Minibinder mutations against a DUF2251 domain-containing protein

The binder covered a patch of strands and adjoining loops on a DUF2251 domain-containing protein from Mycobacteriales. On this surface, a phenylalanine and a tyrosine lay between a cluster of glutamates and a pair of aspartates. All structures and binding effects described here were computed, and none was measured.

Target sequence: MSWFHPVEEHQVGAILGYQDEYPGTRYLIAFADGESYVCVYFTSYESENGGEVGVEMYDPEYDEFYVVSFDIVGVIANGNWRYNDTLSVDYRDFPVKITDVDTGATIYPESATTR

Starting binder sequence: GEAVRRLARLASRVLVQSHAARKRIGDVESARPDFQDYLEVLDKLRDGHAPGLEPAIDRAAELLDEFIERDGIDPSLASRARRAVGEAREEIRQ

The predicted pose of the binder on its target:
């Protein structure tokens, strides 16, 4: 898999690797501000910031990145109403922790010494 | 090529908006076959390998029109996605 940004391999890539091995996982997704949600995988895709206010394809701030989109099936802690019925994550504002609700496994951050 | 990849990106954004809209009204199940069909189409577009590209672009255009009509897709995104269909068709004919 070819990433737009190297960090994505260890962010979105961690989710996709886990999803491939364990389809149907319930993900606990937690953000730095204390928001957290229980989610189920919906899809993933390559995306861009093109068409957002002030950004066009030839703009120096034009960017491309991978996105994972989830269904929210539970709200554990809600703050700024950032997410309502679905949740999408990408490298620009990635969660601080992702775990498998049922097993307790930490999916993100990956450990450099997982052995 | 680049135009087909852009179509895949914009079509994926439309899919996610349509899914969110259906979830808000509790009606995901009626759209599930179209979502599944669209995900398969998007996989072909992301692969980018002829000879399957022209049918995939045509099917994407059909599903895009349905989602845009029914699910309150952002007008700017809808316009860009429809333009991307035309650009992708032009690209594969060259």
């Amino acid at each position: 898999m070819s990433w737009f940004h190297p960090v994505e391999e260890h962010q979105v890539g961690a989710i996709l690797g886990y999803q491939d091995e364990y389809p149907g996982t319930r993900y606990l997704i937690a953000f730095a501000d204390g928001e957290s949600y229980v989610c189920v995988y919906f899809t993933s895709y390559e995306s861009e910031n093109g068409g957002e206010v002030g950004v066009e394809m030839y703009d120096p701030e034009y960017d491309e990145f991978y996105v994972v989109s989830f269904d929210i099936v539970g709200v554990i802690a809600n703050g700024n109403w950032r997410y309502n019925d679905t949740l999408s994550v990408d490298y620009r504002d990635f969660p601080v922790k992702i775990t498998d609700v049922d097993t307790g496994a930490t999916i993100y951050p990956e450990s450099a010494t997982t052995r | 090529g680049e135009a087909v990849r852009r179509l895949a990106r914009l079509a994926s954004r439309v899919l996610v908006q349509s899914h969110a809209a259906r979830k808000r009204i509790g009606d995901v199940e009626s759209a599930r076959p179209d979502f599944q069909d669209y995900l398969e189409v998007l996989d072909k577009l992301r692969d980018g390998h002829a000879p399957g590209l022209e049918p995939a672009i045509d099917r994407a255009a059909e599903l895009l029109d349905e989602f845009i009509e029914r699910d309150g897709i952002d007008p700017s995104l809808a316009s860009r996605a429809r333009r991307a269909v035309g650009e992708a068709r032009e690209e594969i004919r060259q």

The 94-residue minibinder made most of its contacts through helix 1, which ran from the target's Glu46, Glu48 and Glu64, across Tyr45 and Phe42, to Asp71 and Asp85. Each candidate was made from, and compared with, the parent sequence, meaning the best design up to that point. Mutated residues below belong to the binder, and the residues they touched belong to the target.

The first candidate changed serine 12 to glutamate, arginine 13 to leucine, lysine 23 to isoleucine and leucine 39 to valine. Ser12 and Arg13 had rested on Tyr45, Lys23 had formed a salt bridge with Asp71, and Leu39 in helix 2 had grazed Thr43. The change was predicted to hurt binding badly. No reliable bound arrangement emerged, perhaps because helix 1 had become less positive against an acidic surface.

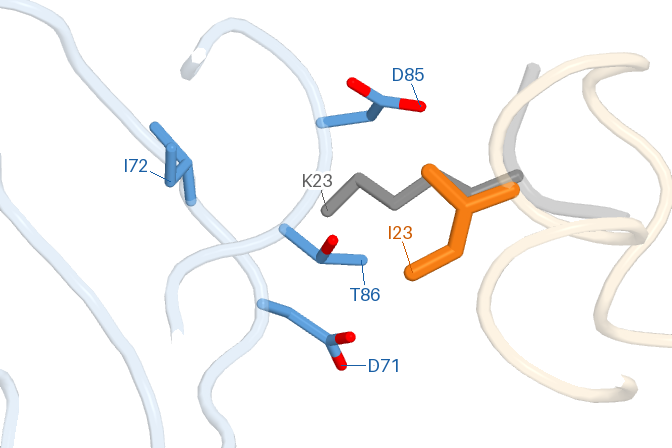
Lysine 23 to isoleucine, with the old side chain gray, the new one orange, and target Asp71, Ile72, Asp85 and Thr86 blue. Only one of the repeated predictions is pictured each time, with dashes for its possible hydrogen bonds; a bond that most other predictions lack is treated as absent in the text.

The next changed glutamate 2 to glutamine, arginine 6 to tryptophan and serine 12 to tyrosine. Glu2 had brushed Met57, Arg6 had paired with Glu48, and Ser12 had touched Tyr45. Introducing these gave an improvement in predicted binding, and this became the parent sequence. Trp6 lay against Glu48, Tyr12 met Tyr45, and binder Arg13 gained a salt bridge to Glu48. Aromatic packing at position 12 may have helped, though it was not tested alone.

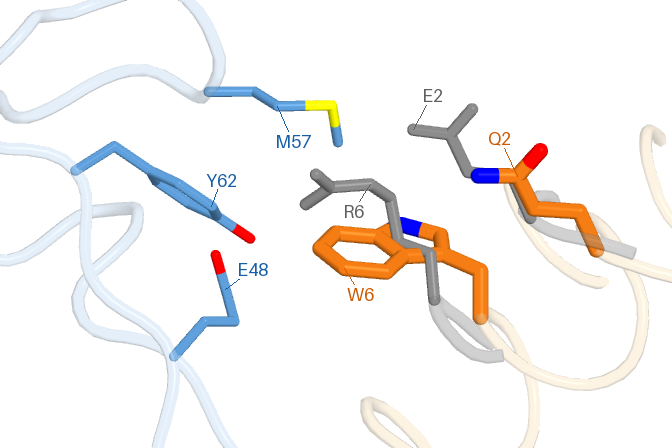
Arginine 6 to tryptophan and glutamate 2 to glutamine, with target Glu48, Met57 and Tyr62.

Leucine 15 to glutamine, alanine 20 to asparagine and leucine 39 to asparagine replaced residues touching Phe42, Thr86 and, faintly, Thr43. Should these be adopted, the prediction ran, the target would be held more weakly. The binder sat differently, with Asn20 on Phe42 and the other two out of steady contact. Polar amides probably substituted poorly for the nonpolar packing.

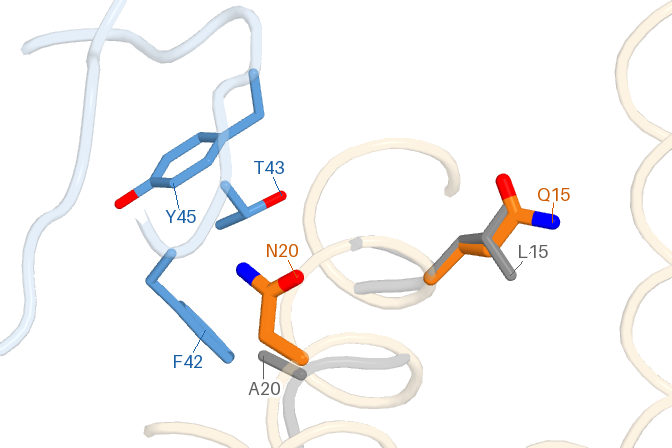
Alanine 20 to asparagine and leucine 15 to glutamine, with target Phe42, Thr43 and Tyr45.

Another candidate changed histidine 19 to arginine, lysine 23 to leucine and arginine 59 to glutamate. His19 had touched Phe42 and Asp71, Lys23 had engaged Asp71, Asp85 and the Ile72 backbone, and Arg59 in helix 3 had no steady partner. With these introduced, we saw tighter predicted binding, and all three were carried forward. Arg19 kept the Phe42 contact and took over the Asp71 salt bridge, while Leu23 lay against both aspartates. Arginine plausibly suited position 19 by offering both packing surface and charge.

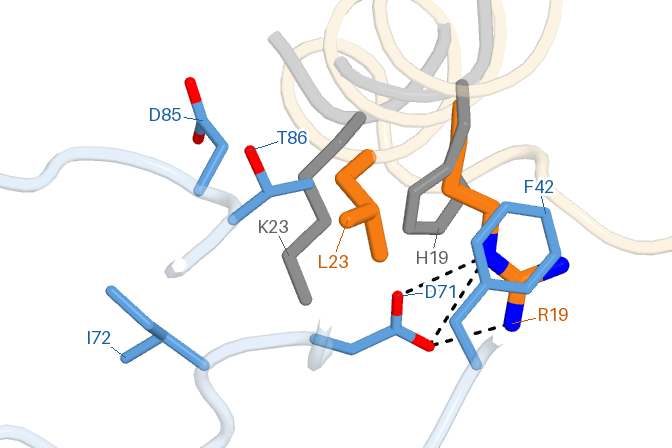
Lysine 23 to leucine and histidine 19 to arginine, with target Phe42, Asp71 and Asp85.

Arginine 9 to alanine came with tyrosine 12 to methionine and arginine 24 to lysine. Arg9 had bridged to Glu46 and Glu64, Tyr12 had covered Thr43 and Tyr45, and Arg24 had paired with Asp85. The modeled interaction lost much strength against the parent sequence. Met12 still reached Tyr45, but Ala9 and Lys24 only skimmed the target. The lost salt bridges likely outweighed a new one from binder Arg5 to Glu64.

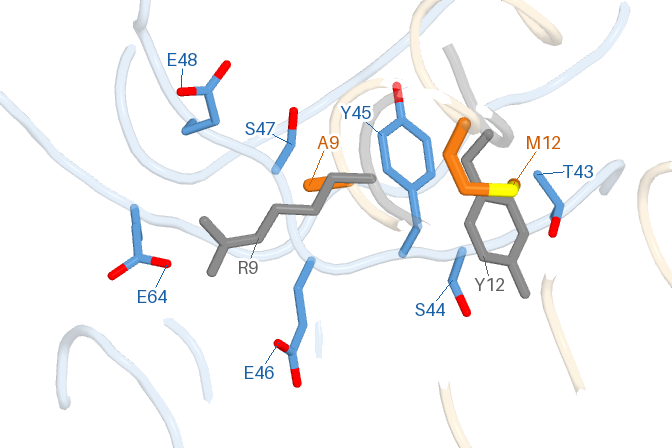
Arginine 9 to alanine and tyrosine 12 to methionine, with target Tyr45, Glu46 and Glu64.

Tyrosine 38 to leucine altered a helix 2 residue with no lasting target contact. When it was modeled, the complex was stabilized, and the mutation was kept. Leu38 made no steady contact either, and binder Leu39 lost its packing against Thr43, so the contacts did not explain the gain.

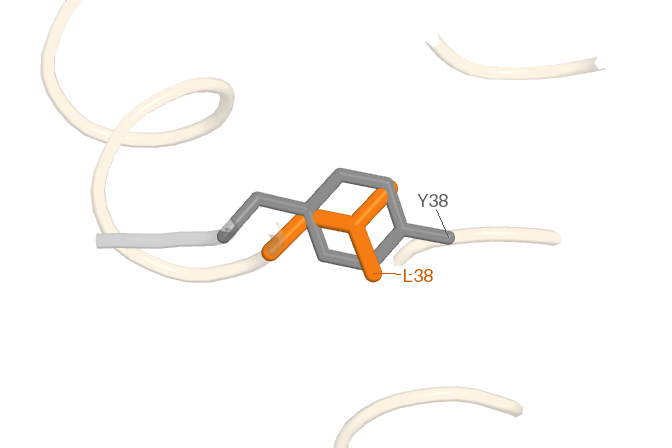
Tyrosine 38 to leucine, with no target residue near enough to draw.

Arginine 19 to valine replaced the side chain spanning Phe42 and Asp71. This single change hurt predicted binding severely. The binder could no longer be placed with confidence, which suggested that a short, uncharged side chain could not anchor this position.

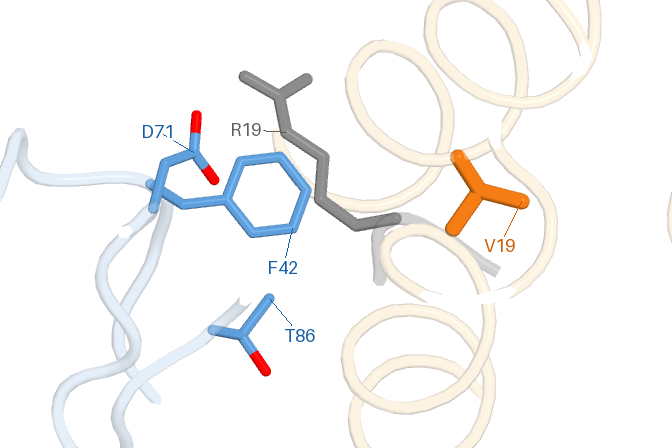
Arginine 19 to valine, with target Phe42, Asp71 and Thr86.

Leucine 15 to methionine, arginine 19 to alanine and leucine 23 to tyrosine altered the group covering Phe42, Asp71 and Asp85. Introducing them brought a steep decline in computed binding. No dependable complex formed in the model. Losing Arg19 may have been enough, as with valine.

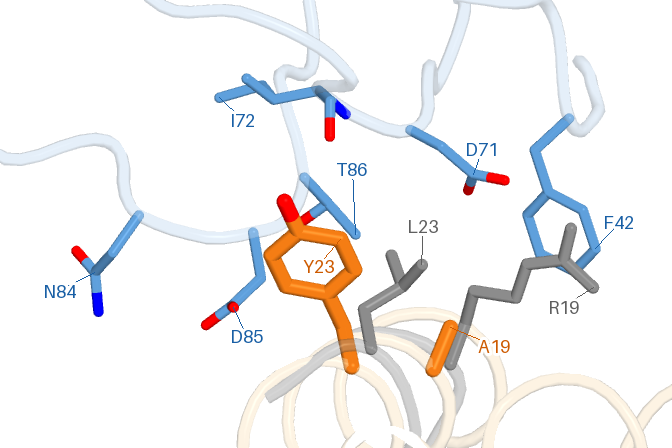
Leucine 23 to tyrosine and arginine 19 to alanine, with target Phe42, Asp71 and Asp85.

Arginine 19 to histidine and leucine 23 to arginine, over the same patch, came with alanine 50 to valine and valine 85 to isoleucine, both off the interface. Were these adopted, the target would be expected to be held more weakly. His19 hydrogen-bonded to Asp71 and Arg23 formed a salt bridge with it, but binder Arg24 lost its bridge to Asp85. The positive charge seemed better placed at 19 than at 23.

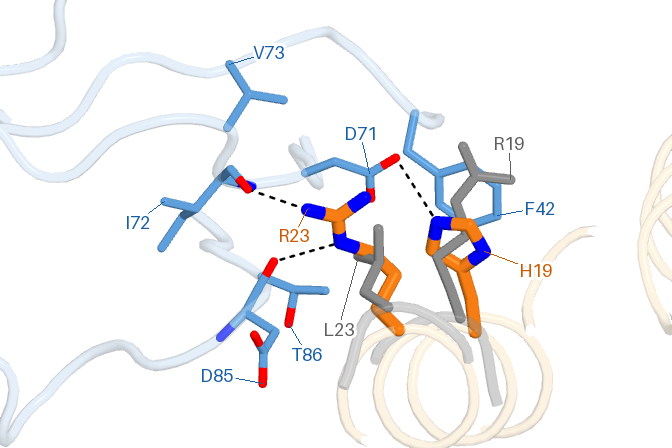
Leucine 23 to arginine and arginine 19 to histidine, with target Phe42, Asp71, Ile72 and Asp85.

The next candidate changed tryptophan 6 to arginine, arginine 9 to lysine, aspartate 43 to alanine and glutamate 62 to arginine. Trp6 had leaned on Glu48, Arg9 had bridged to Glu46 and Glu64, and the others lacked steady contacts. On introducing them, we saw tighter modeled binding, and this became the parent sequence. Salt bridges linked binder Arg6 to Glu48, Lys9 to Glu48 and Glu64, and Arg5 to Glu64. Added positive charge probably suited the glutamate cluster, although no single mutation could be credited.

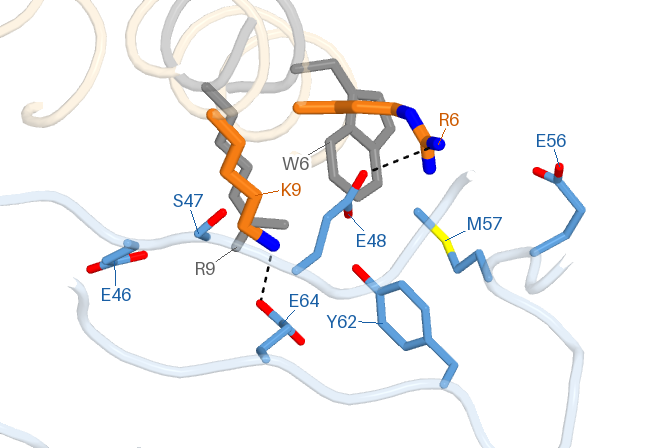
Arginine 9 to lysine and tryptophan 6 to arginine, with target Glu46, Glu48 and Glu64.

Lysine 9 to leucine, arginine 13 to aspartate and valine 16 to alanine followed. Lys9 had sat among the glutamates, Arg13 had lightly touched Tyr45 and Glu48, and Val16 had rested on Tyr45. The predicted interaction lost a great deal of strength against the parent sequence. Its geometry became uncertain, plausibly through lost salt bridges, charge repulsion and thinner packing.

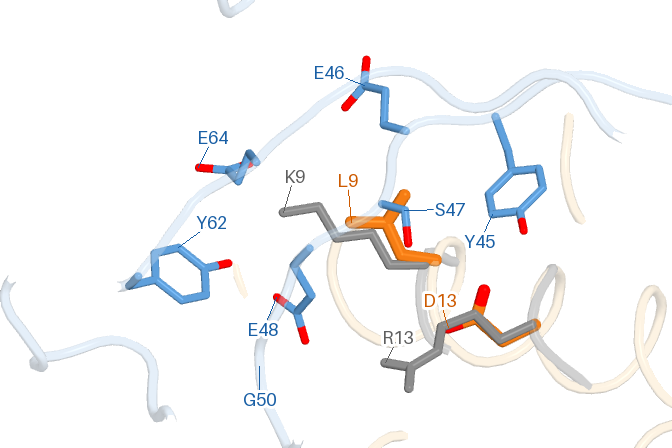
Lysine 9 to leucine and arginine 13 to aspartate, with target Tyr45, Glu48 and Glu64.

Arginine 24 to glutamate reversed the charge paired with Asp85. When it was modeled, the complex was greatly destabilized. The binder found no convincing placement, most likely because attraction to Asp85 had turned into repulsion.

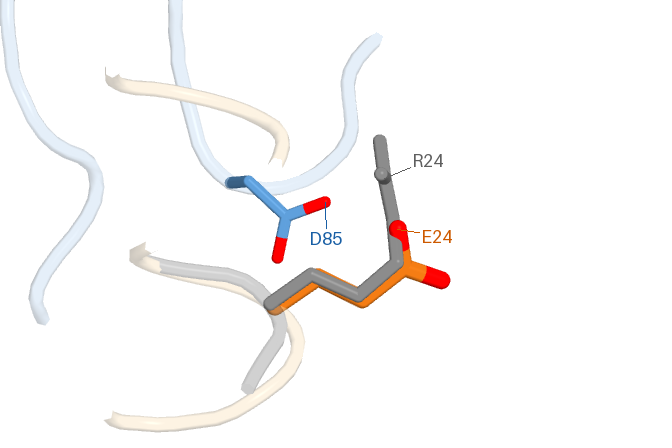
Arginine 24 to glutamate, with target Asp85.

Phenylalanine 67 to methionine altered a helix 3 residue with no regular target partner. The change was about neutral for predicted binding, and the parent sequence stayed. Met67 also remained off the interface, where one nonpolar side chain apparently served as well as the other.

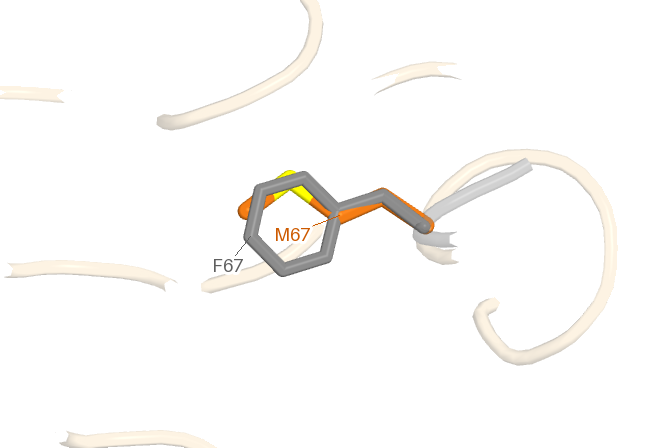
Phenylalanine 67 to methionine, with no target residue near enough to draw.

Tyrosine 12 to alanine, arginine 13 to lysine, arginine 19 to histidine and leucine 23 to lysine changed residues facing Tyr45, Phe42 and the two aspartates. Introducing them gave a large decline in predicted binding. Ala12 still touched Tyr45 and the new lysines made hydrogen bonds to the target backbone, but position 19 lost its Asp71 bridge. Binder Arg5 and Lys9 also lost bridges to the glutamates, suggesting weaker charge pairing at both ends.

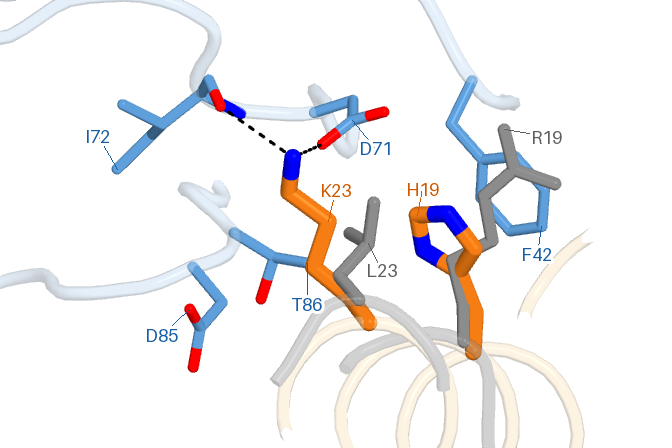
Leucine 23 to lysine and arginine 19 to histidine, with target Phe42, Asp71, Ile72 and Asp85.

Glutamine 2 to phenylalanine came with valine 16 to glutamine and arginine 80 to glutamine. Gln2 had grazed Met57, Val16 had met Tyr45, and Arg80 in helix 4 had held Glu48 and the Gly50 backbone. Should these be adopted, the model indicated, the target would be held far more weakly. No clear binding position remained. A polar residue against Tyr45 or the missing Arg80 charge may have been responsible.

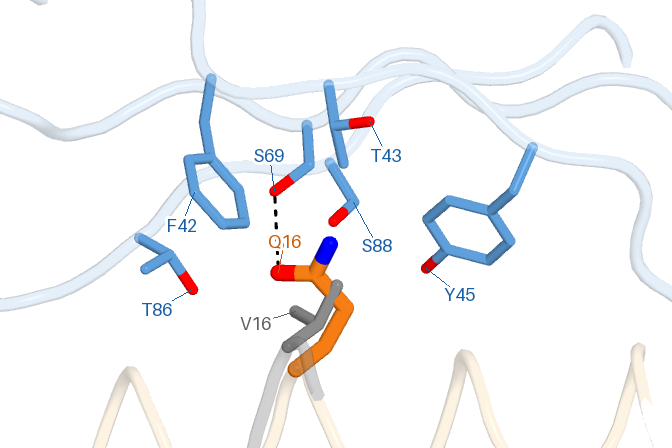
Valine 16 to glutamine, with target Phe42, Tyr45 and Ser69.

Another candidate changed lysine 9 to tyrosine, leucine 10 to phenylalanine, leucine 23 to phenylalanine and arginine 24 to histidine. Lys9 had bridged to Glu48 and Glu64, Leu10 had brushed Glu48, Leu23 had covered both aspartates, and Arg24 had paired with Asp85. With these in place, we saw much looser predicted binding. The contacts could not be assigned reliably, but bulky rings were probably poor replacements for charges at both acidic patches.

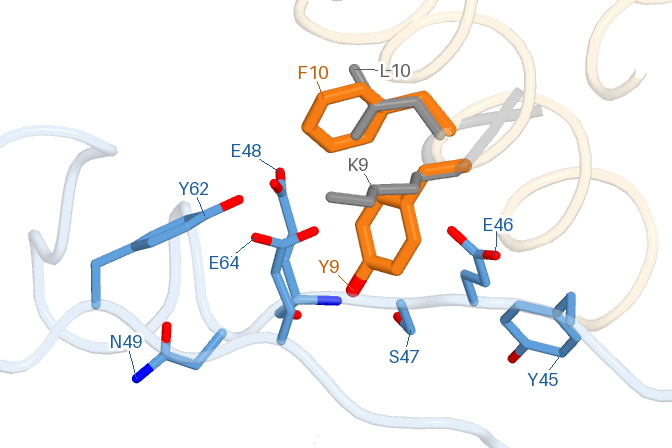
Lysine 9 to tyrosine and leucine 10 to phenylalanine, with target Glu46, Glu48 and Glu64.

Lysine 9 to arginine, arginine 19 to lysine and leucine 23 to phenylalanine altered contacts with the glutamate cluster, Phe42 and the aspartates. The computed interaction lost considerable strength against the parent sequence, leaving no trustworthy bound structure. Since Arg9 had served in earlier parents, Lys19 or Phe23 was the likelier cause, suggesting that shape mattered as well as charge.

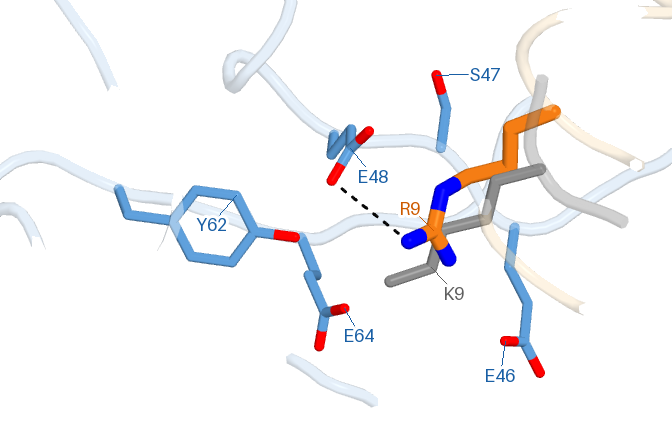
Lysine 9 to arginine, with target Glu46, Glu48 and Glu64.

The best design overall was the candidate that restored Arg6 and added Lys9, Ala43 and Arg62, while inheriting Gln2, Tyr12, Arg19, Leu23, Leu38 and Glu59. It was predicted to bind far better than the starting binder, with a confidently modeled interface.

Final binder sequence: GQAVRRLAKLAYRVLVQSRAARLRIGDVESARPDFQDLLEVLAKLRDGHAPGLEPAIDEAARLLDEFIERDGIDPSLASRARRAVGEAREEIRQ

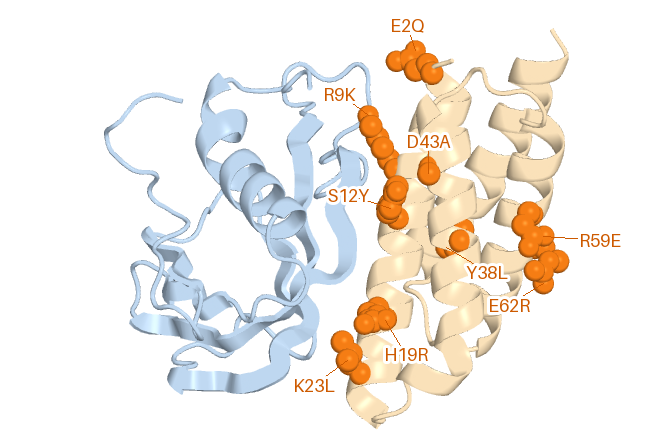
The final complex, with the target pale blue, the binder pale orange, and side chains that differ from the start as orange spheres.

The predictions favored a helix with positive charges at both ends of its binding face and packing residues between them. At one end, binder Arg5, Arg6 and Lys9, supported by Arg80, met target Glu46, Glu48 and Glu64. In the middle, aromatic Tyr12 and nonpolar Val16 covered target Tyr45, Leu15 covered Phe42, and small Ala20 sat on Thr86. At the other end, binder Arg19 spanned target Phe42 and Asp71, Leu23 lay over the aspartates, and Arg24 paired with Asp85.

The clearest things to avoid, each isolated by a single mutation, were a short uncharged residue at binder position 19 and an acid at 24. Combined mutations also argued, less directly, against an uncharged residue at 9, acids at 12 or 13, polar amides at 15, 16 or 20, and aromatic rings at 23.